An isoleucine flanked by acidic and small nonpolar residues sits midway along the helix that forms most of this binding site. The target is a DUF4102 domain-containing protein from Mesorhizobium sp., and the binder is an antibody Fv. All structures and changes in binding described here are computed, not measured.

Target sequence: MAHGESAVKITKRTVDAVKANGTDFYVFDSELIGFGIRVRSTGAMSYIVRYRAGSGRSAPVKRVTIAKVGKVTPDQARDVADITRVAEIRGGRLS

Starting antibody: VH: EVQLVESGGGLVQPGGSLRLSCAASGFDFTPSLDHWVRQAPGKGLEWVASIIPLTGRRYYADSVKGRFTISADTSKNTAYLQMNSLRAEDTAVYYCARFYSSSRRQLKFLYWGQGTLVTVSS VL: DIQMTQSPSSLSASVGDRVTITCRASQSIDNWLAWYQQKPGKAPKLLIYSASTLQSGVPSRFSGSRSGTDFTLTISSLQPEDFATYYCQQNFAAPPTFGQGTKVEIK

In silico complex, binder last:
């Protein structure tokens, strides 16, 4: 991912440092494009992966929930997100 | 000692159904993927279906979509393949396999069972 | 799905020969490729993962390499127990997919 202001390597320390702020927001991973944490206004956190469902820029963007934070490590969630992203864009085309 | 054991294979007529099980023991982690892979007599390996146990998302080969259903019961450490509307071309040894990654983008362990034979014949 | 194109489909070789099997991915899969050996009536056995890393217990005569989307399995000096069918498999994405296989036969 090209560096953005919100991109950070998601680690246990990163996850532990996330604070709910009364709104829904995302923290995106700097190592795997589309992988991130969805933080609900309630403070509930889940790992997610965002991707285009198909090839080309006109394909819809989708988000898949991987697991609740705490159920798996950040590395496990990233690995599952990577597999999910490629499988969901049908045969693993990374254009 | 980690182990995968397939069961449920047998002889069935075309149009019939079978349910395969893949019981795992000795694993202390949730796999990234559970797979079913088949091999027709004298032929190569053909992927059949996968499930990501963590998310429940399922993927199927075109040849089995609509007829086969993969599932997993993590509390029993078992994956299943429900096979309906069986055809002669489904005749194969069916292997289950588990994949997990212990680090980002690096395969570390892939485990296979010994297979269970499914024969679809009139 | 990522297609894995394996070549040759079969080869004949003598004990002591250097054997090379190639596998091409239909897209980039980084180094997420495994090589398996399968003998008749047996489940596949993992030889190499991450393109070039030998699985524990696999003899050092087996090696793997990558150049872009092209992957190579090499057996530096073929032994009698190496006559088998070999498969590549990508583990970059679900669903995992296999090459068509290469049968290594006694000349």
């Amino acid at each position: 991912m090209a560096h953005g202001e919100s991109a950070v390597k998601i680690t246990k320390r990163t996850v532990d440092a996330v604070k709910a702020n009364g709104t829904d927001f995302y923290v995106f991973d700097s190592e795997l494009i589309g992988f991130g944490i969805r933080v609900r206004s309630t403070g509930a956190m889940s790992y997610i992966v965002r991707y285009r469902a198909g090839s080309g820029r006109s394909a819809p963007v989708k988000r898949v929930t991987i697991a609740k934070v705490g159920k798996v490590t950040p590395d496990q969630a990233r690995d599952v997100a990577d597999i999910t992203r490629v499988a969901e864009i049908r045969g693993g085309r990374l254009s | 000692e980690v182990q995968l054991v397939e069961s449920g294979g047998g002889l069935v007529q075309p149009g019939g159904s079978l349910r395969l099980s893949c019981a795992a023991s000795g694993f202390d982690f949730t796999p990234s993927l559970d797979h079913w892979v088949r091999q027709a007599p004298g032929k190569g390996l053909e992927w059949v279906a996968s499930i990501i146990p963590l998310t429940g998302r399922r993927y199927y080969a075109d040849s089995v979509k609509g007829r086969f259903t993969i599932s997993a019961d993590t509390s029993k450490n078992t994956a299943y393949l429900q096979m309906n509307s069986l055809r002669a071309e489904d005749t194969a040894v069916y292997y289950c396999a588990r994949f997990y990654s212990s680090s980002r983008r690096q395969l570390k362990f892939l485990y296979w069972g010994q297979g269970t034979l499914v024969t679809v014949s009139s | 799905d990522i297609q894995m194109t394996q070549s040759p489909s079969s080869l004949s070789a003598s004990v002591g020969d250097r054997v090379t099997i190639t596998c091409r991915a239909s897209q980039s899969i980084d180094n997420w490729l495994a090589w398996y050996q399968q003998k008749p009536g047996k489940a596949p056995k993992l030889l190499i993962y991450s393109a070039s890393t030998l699985q524990s217990g696999v003899p050092s005569r087996f090696s793997g390499s990558r150049s872009g989307t092209d992957f190579t399995l090499t057996i530096s000096s073929l032994q009698p127990e190496d006559f088998a069918t070999y498969y590549c498999q990508q583990n970059f994405a679900a669903p995992p997919t296999f090459g068509q296989g290469t049968k290594v036969e006694i000349k």

Numbering is sequential along each chain, and antibody residues are marked heavy or light. At the start, that isoleucine, target I83, lies against heavy L33 and F99. Heavy CDR-H2 covers a neighboring nonpolar patch, while heavy R57 and Y59 engage target E88.

## Mutant 1

Is the heavy S102G mutant predicted to hold onto the target as well as the starting antibody?

Result: Yes, and even better. Neither serine nor glycine at this CDR-H3 position makes a lasting target contact, so the contacts do not explain the gain. Glycine may let the loop bend more comfortably. This mutant becomes the working design.

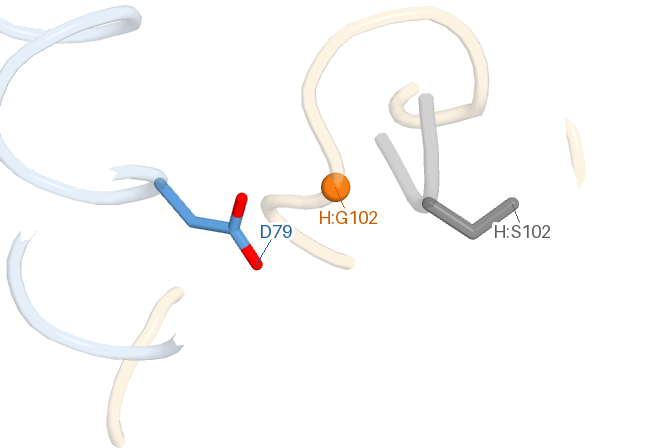
Heavy S102G near target D79, with the old binder laid onto the new pose, the old residue gray, the new one orange and the target blue. In every panel, a dashed line is a polar contact in that particular model; the description keeps to bonds found in a majority of the models.

## Mutant 2

Does heavy P31T + G56D reduce the predicted affinity?

Result: No, it raises it. In CDR-H1, proline only grazes target Q76, D79 and V80, whereas threonine, part polar and part nonpolar, settles against Q76 and V80. Heavy position 56 stays out of contact, so threonine is the likelier contributor, though it is not tested alone. Both mutations are kept.

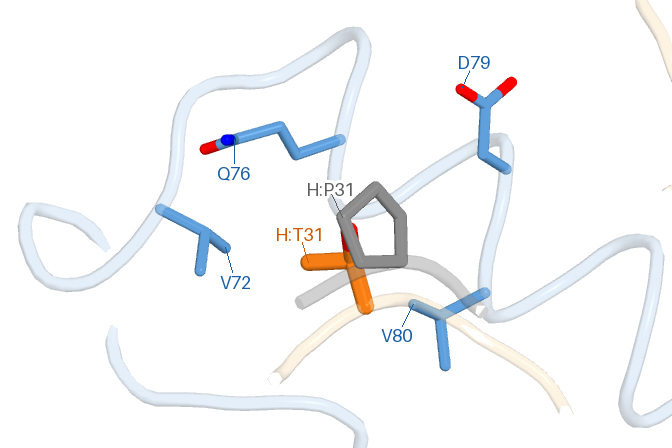
Heavy P31T with target V72, Q76, D79 and V80.

## Mutant 3

Does heavy T55V cost us anything in predicted binding?

Result: Yes, some binding is lost. Both side chains rest on target I66 from CDR-H2, but swapping a hydroxyl for a methyl shifts the antibody's pose. The unchanged contact leaves the loss unexplained, and the working design stays as it is.

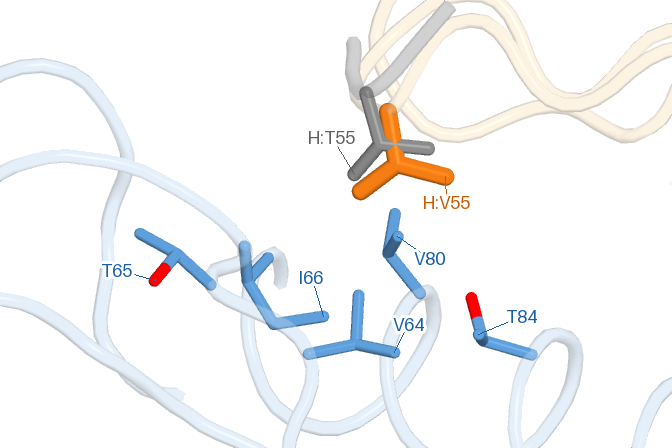
Heavy T55V with target V64, T65 and I66.

## Mutant 4

Is heavy Y59W + L107A expected to hold onto the target as well as the working design?

Result: No, it holds on less well. Heavy Y59 lies against target A87, E88 and R93 and hydrogen-bonds to E88. Tryptophan, lacking the hydroxyl, keeps only A87. In CDR-H3, shortening heavy L107 removes its contact with target V86. Either loss could matter, and neither mutation is kept.

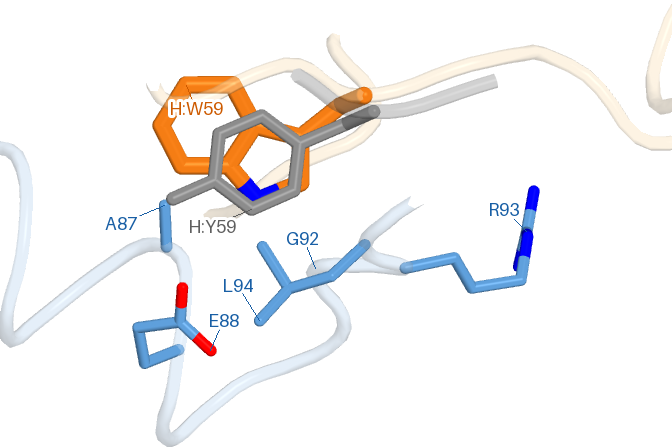
Heavy Y59W with target A87, E88 and R93.

## Mutant 5

Does heavy T31W + I52Q reduce the computed affinity?

Result: Yes, it reduces it sharply. Tryptophan adds a contact with target V72, but glutamine in CDR-H2 gives up isoleucine's packing on target I83 and T84 and meets V80 instead. Heavy D28 also loses its hydrogen bond to target Q76. Crowding by tryptophan, a polar amide on a largely nonpolar surface, or both may be responsible. The pair is dropped.

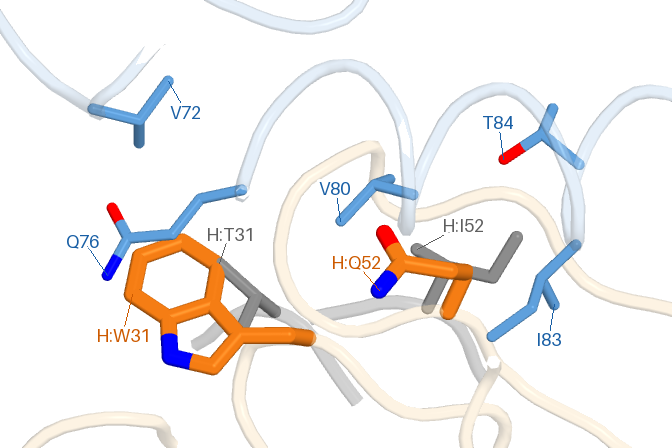
Heavy T31W + I52Q with target V72, Q76, V80, I83 and T84.

## Mutant 6

Does light F92Y + P95L cost us any modelled binding?

Result: No, it gains binding. In CDR-L3, phenylalanine only brushes target R90, while tyrosine lies against it and makes a backbone hydrogen bond. Leucine reaches target A87 and R93, where proline has no stable contact. The pose shifts, and heavy R104 gains a salt bridge with target D82 as heavy L33 and S101 leave target I83. Closer engagement of the helix end plausibly helps, but the mutations cannot be credited separately. Both join the working design.

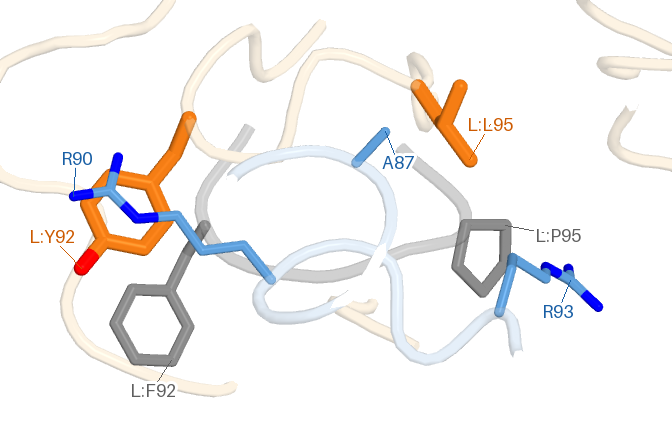
Light F92Y + P95L with target A87, R90 and R93.

## Mutant 7

Is heavy R104Y + light A94F predicted to hold on as well as before?

Result: No, it holds on less well. Both new rings reach target I83, but tyrosine cannot replace the CDR-H3 arginine's salt bridge with target D82. Light Y92 also loses its backbone hydrogen bond to target R90. The added packing apparently fails to repay these polar losses, so neither mutation stays.

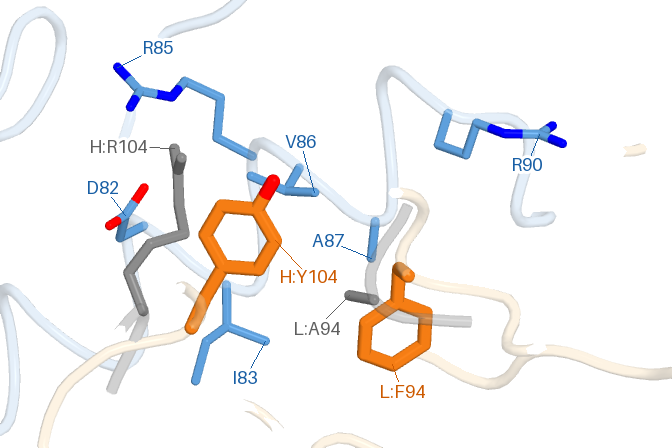
Heavy R104Y + light A94F with target D82, I83, A87 and R90.

## Mutant 8

Does heavy L54H + S103Y reduce the predicted affinity?

Result: Yes, by a large margin. Heavy L54 fits against nonpolar target A67, V72 and V80. Histidine hydrogen-bonds to the backbone of target I66 but leaves V72. Tyrosine, replacing a serine that skims target D79, engages target E31, L32, D79 and D82, while the heavy R104 salt bridge disappears. The new contacts seem a poor trade for the old, and both mutations are discarded.

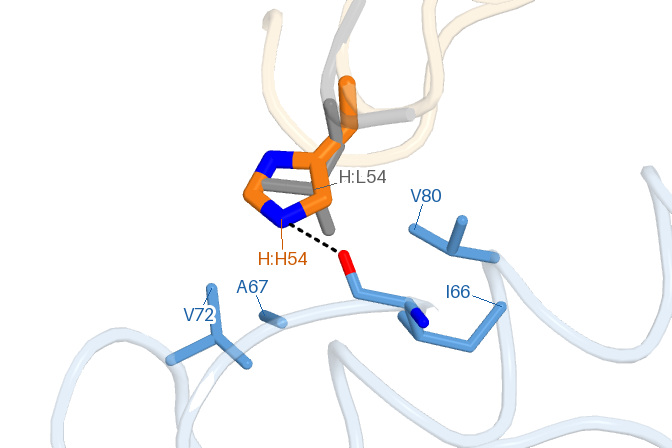
Heavy L54H with target I66, A67, V72 and V80.

## Mutant 9

Does light N91H cost us anything in computed binding?

Result: Yes, binding weakens. Neither residue makes a lasting target contact, but nearby in CDR-L3, light Y92 loses its hydrogen bond to target R90 and light L95 moves from target A87 to G91. The larger ring may disturb the loop indirectly. The working design keeps asparagine.

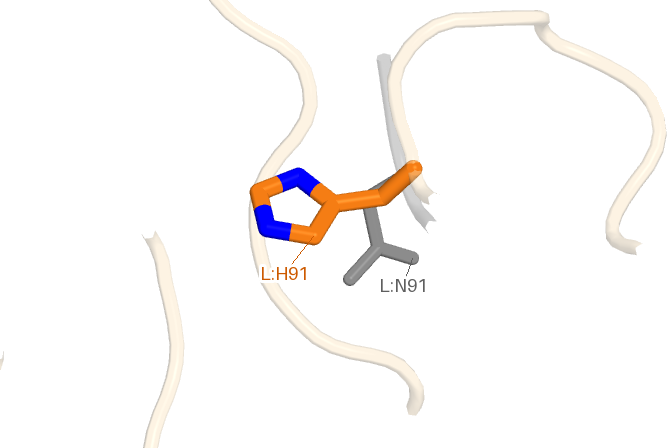
Light N91H, with no target residue close enough to be drawn.

## Mutant 10

Is heavy R104K + light A93L expected to hold on as well as the working design?

Result: No, it holds on less well. Lysine keeps the positive charge yet loses the salt bridge with target D82, only grazing target E31 and D79. Light position 93 meets target R90 as either alanine or leucine. Arginine's longer, forked side chain may matter beyond its charge, though the leucine could share the blame. Neither mutation is kept.

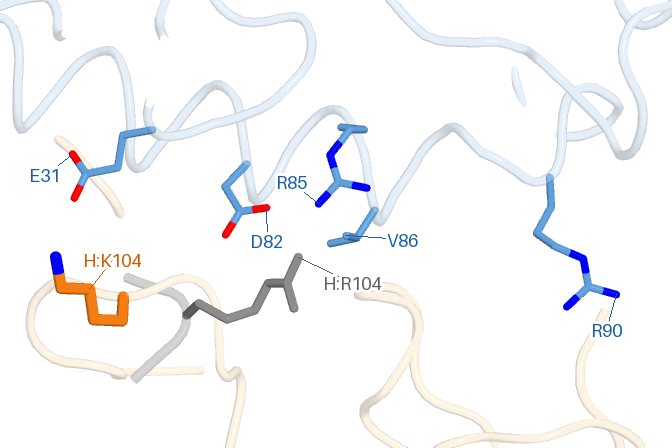
Heavy R104K with target E31, D82, R85 and R90.

## Mutant 11

Does heavy T55P + light A94Y reduce the modelled affinity?

Result: No, it leaves it about as is. Proline preserves the contact with target I66. Tyrosine exchanges alanine's contact with target A87 for D82, I83 and V86, hydrogen-bonding to D82, while heavy L54 slips off target V72 and V80. Gains and losses may cancel, and the working design is unchanged.

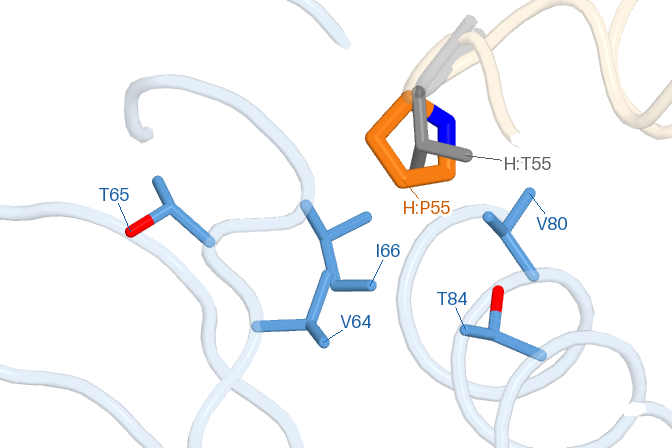
Heavy T55P with target V64, T65 and I66.

## Mutant 12

Does heavy L54F + light Y92G cost us any predicted binding?

Result: Yes, a great deal is lost. Phenylalanine retains leucine's contacts and adds target I66, but glycine forfeits tyrosine's packing and hydrogen bond at target R90. The pose shifts, and the heavy R104 salt bridge breaks. A looser CDR-L3 is a plausible cause, as is excess bulk in CDR-H2. Both mutations are dropped.

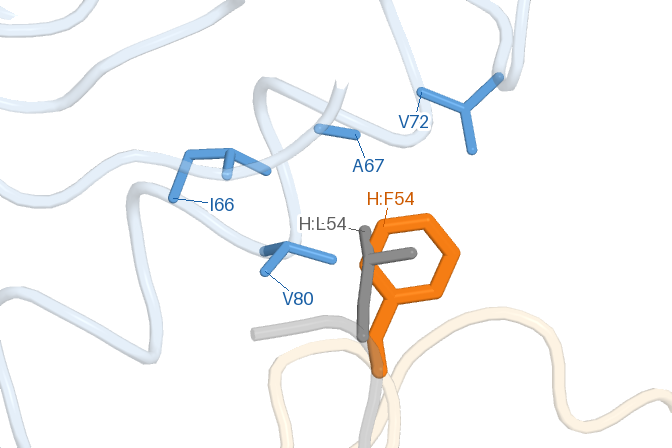
Heavy L54F with target I66, A67, V72 and V80.

## Mutant 13

Is heavy T55V + light A94V predicted to hold on as well as before?

Result: Yes, and even better. Heavy V55 adds target V64 to its I66 contact, and light V94 extends from target A87 to I83 and V86. Compact branched side chains appear to suit these nonpolar surfaces. Since heavy T55V alone fares worse in mutant 3, the difference may come from light A94V or from the CDR-L3 mutations adopted in between. Both valines are carried forward.

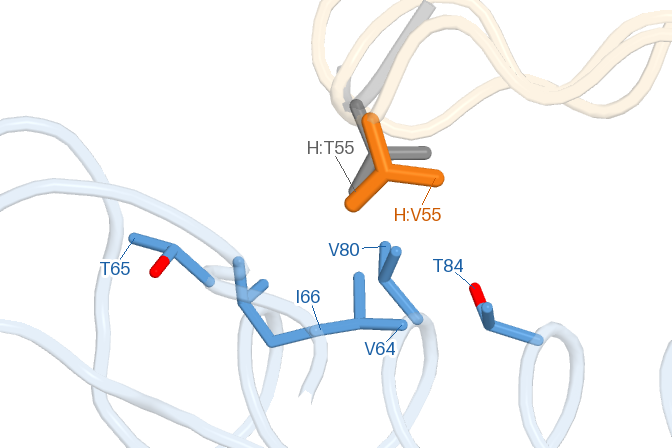
Heavy T55V with target V64, T65 and I66.

## Mutant 14

Does light W32Y + A93S reduce the computed affinity?

Result: No, it stays about the same. Neither ring at light position 32, in CDR-L1, has a stable target contact, and serine rests on target R90 as alanine does. The interface seems to notice little, and the working design stands.

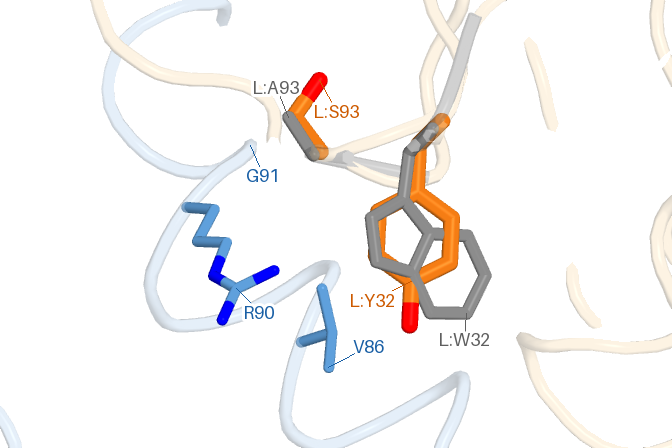
Light W32Y + A93S with target V86, R90 and G91.

## Mutant 15

Does heavy T31V + light L95P cost us anything in predicted binding?

Result: Yes, some binding is lost. Valine keeps threonine's contacts with target Q76 and V80, but restoring proline removes leucine's contact with target G91. The pose shifts, heavy R104 loses its salt bridge, and light V94 leaves target V86. Together with mutant 6, this suggests that light L95 helps set the pose, although it is never changed alone. Neither mutation is kept.

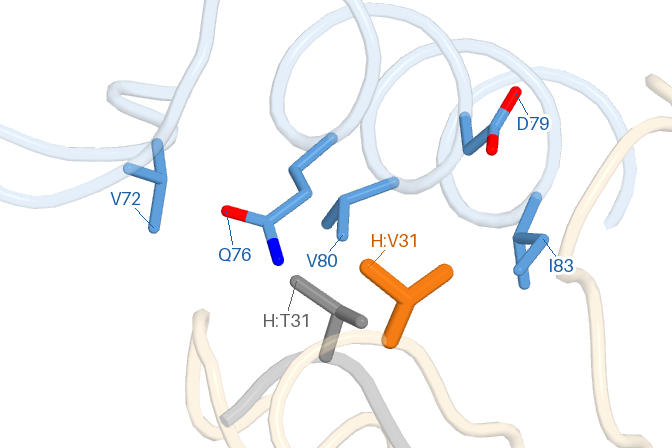
Heavy T31V with target Q76, D79 and V80.

## The resulting design

The best design overall is mutant 13, which carries heavy P31T + T55V + G56D + S102G and light F92Y + A94V + P95L. It is predicted to bind far better than the start, and its interface is modelled with confidence.

Final sequence: VH: EVQLVESGGGLVQPGGSLRLSCAASGFDFTTSLDHWVRQAPGKGLEWVASIIPLVDRRYYADSVKGRFTISADTSKNTAYLQMNSLRAEDTAVYYCARFYSGSRRQLKFLYWGQGTLVTVSS VL: DIQMTQSPSSLSASVGDRVTITCRASQSIDNWLAWYQQKPGKAPKLLIYSASTLQSGVPSRFSGSRSGTDFTLTISSLQPEDFATYYCQQNYAVLPTFGQGTKVEIK

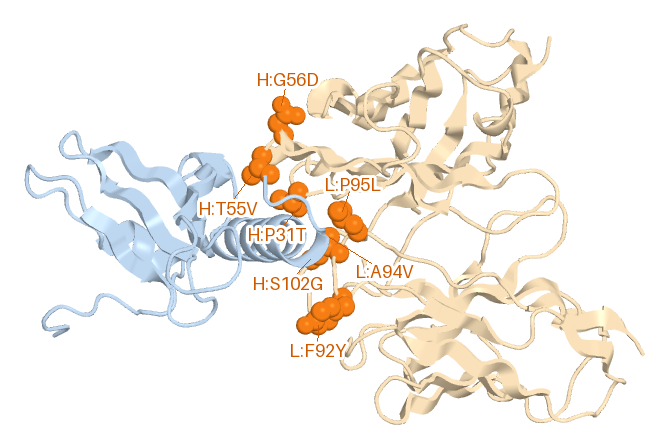
The whole final complex, with the target pale blue, the binder pale orange and side chains that differ from the start as orange spheres.

## What this target wants

The predictions favor medium-sized aliphatic side chains over the nonpolar surface: heavy I52 on target I83 and T84, heavy L54 on target A67, V72 and V80, and light V94 on target I83, V86 and A87. Heavy V55 covers target V64 and I66, but its value depends on context. At the edges, they favor a small residue like heavy T31 beside target Q76 and V80, and leucine at light position 95 by the helix end.

Specific polar contacts complete the favored interface. Heavy R104 pairs with target D82, heavy R57 and Y59 hold target E88, and light Y92 lies on target R90 with a backbone hydrogen bond.

The predictions disfavor mutants that put polar or aromatic residues in place of heavy I52 or L54, replace heavy Y59 or R104, or disturb CDR-L3 at target R90. Most of this evidence comes from paired mutations, so individual preferences remain inferences. Extra contacts from large rings tend to bring no predicted gain when established ones are lost.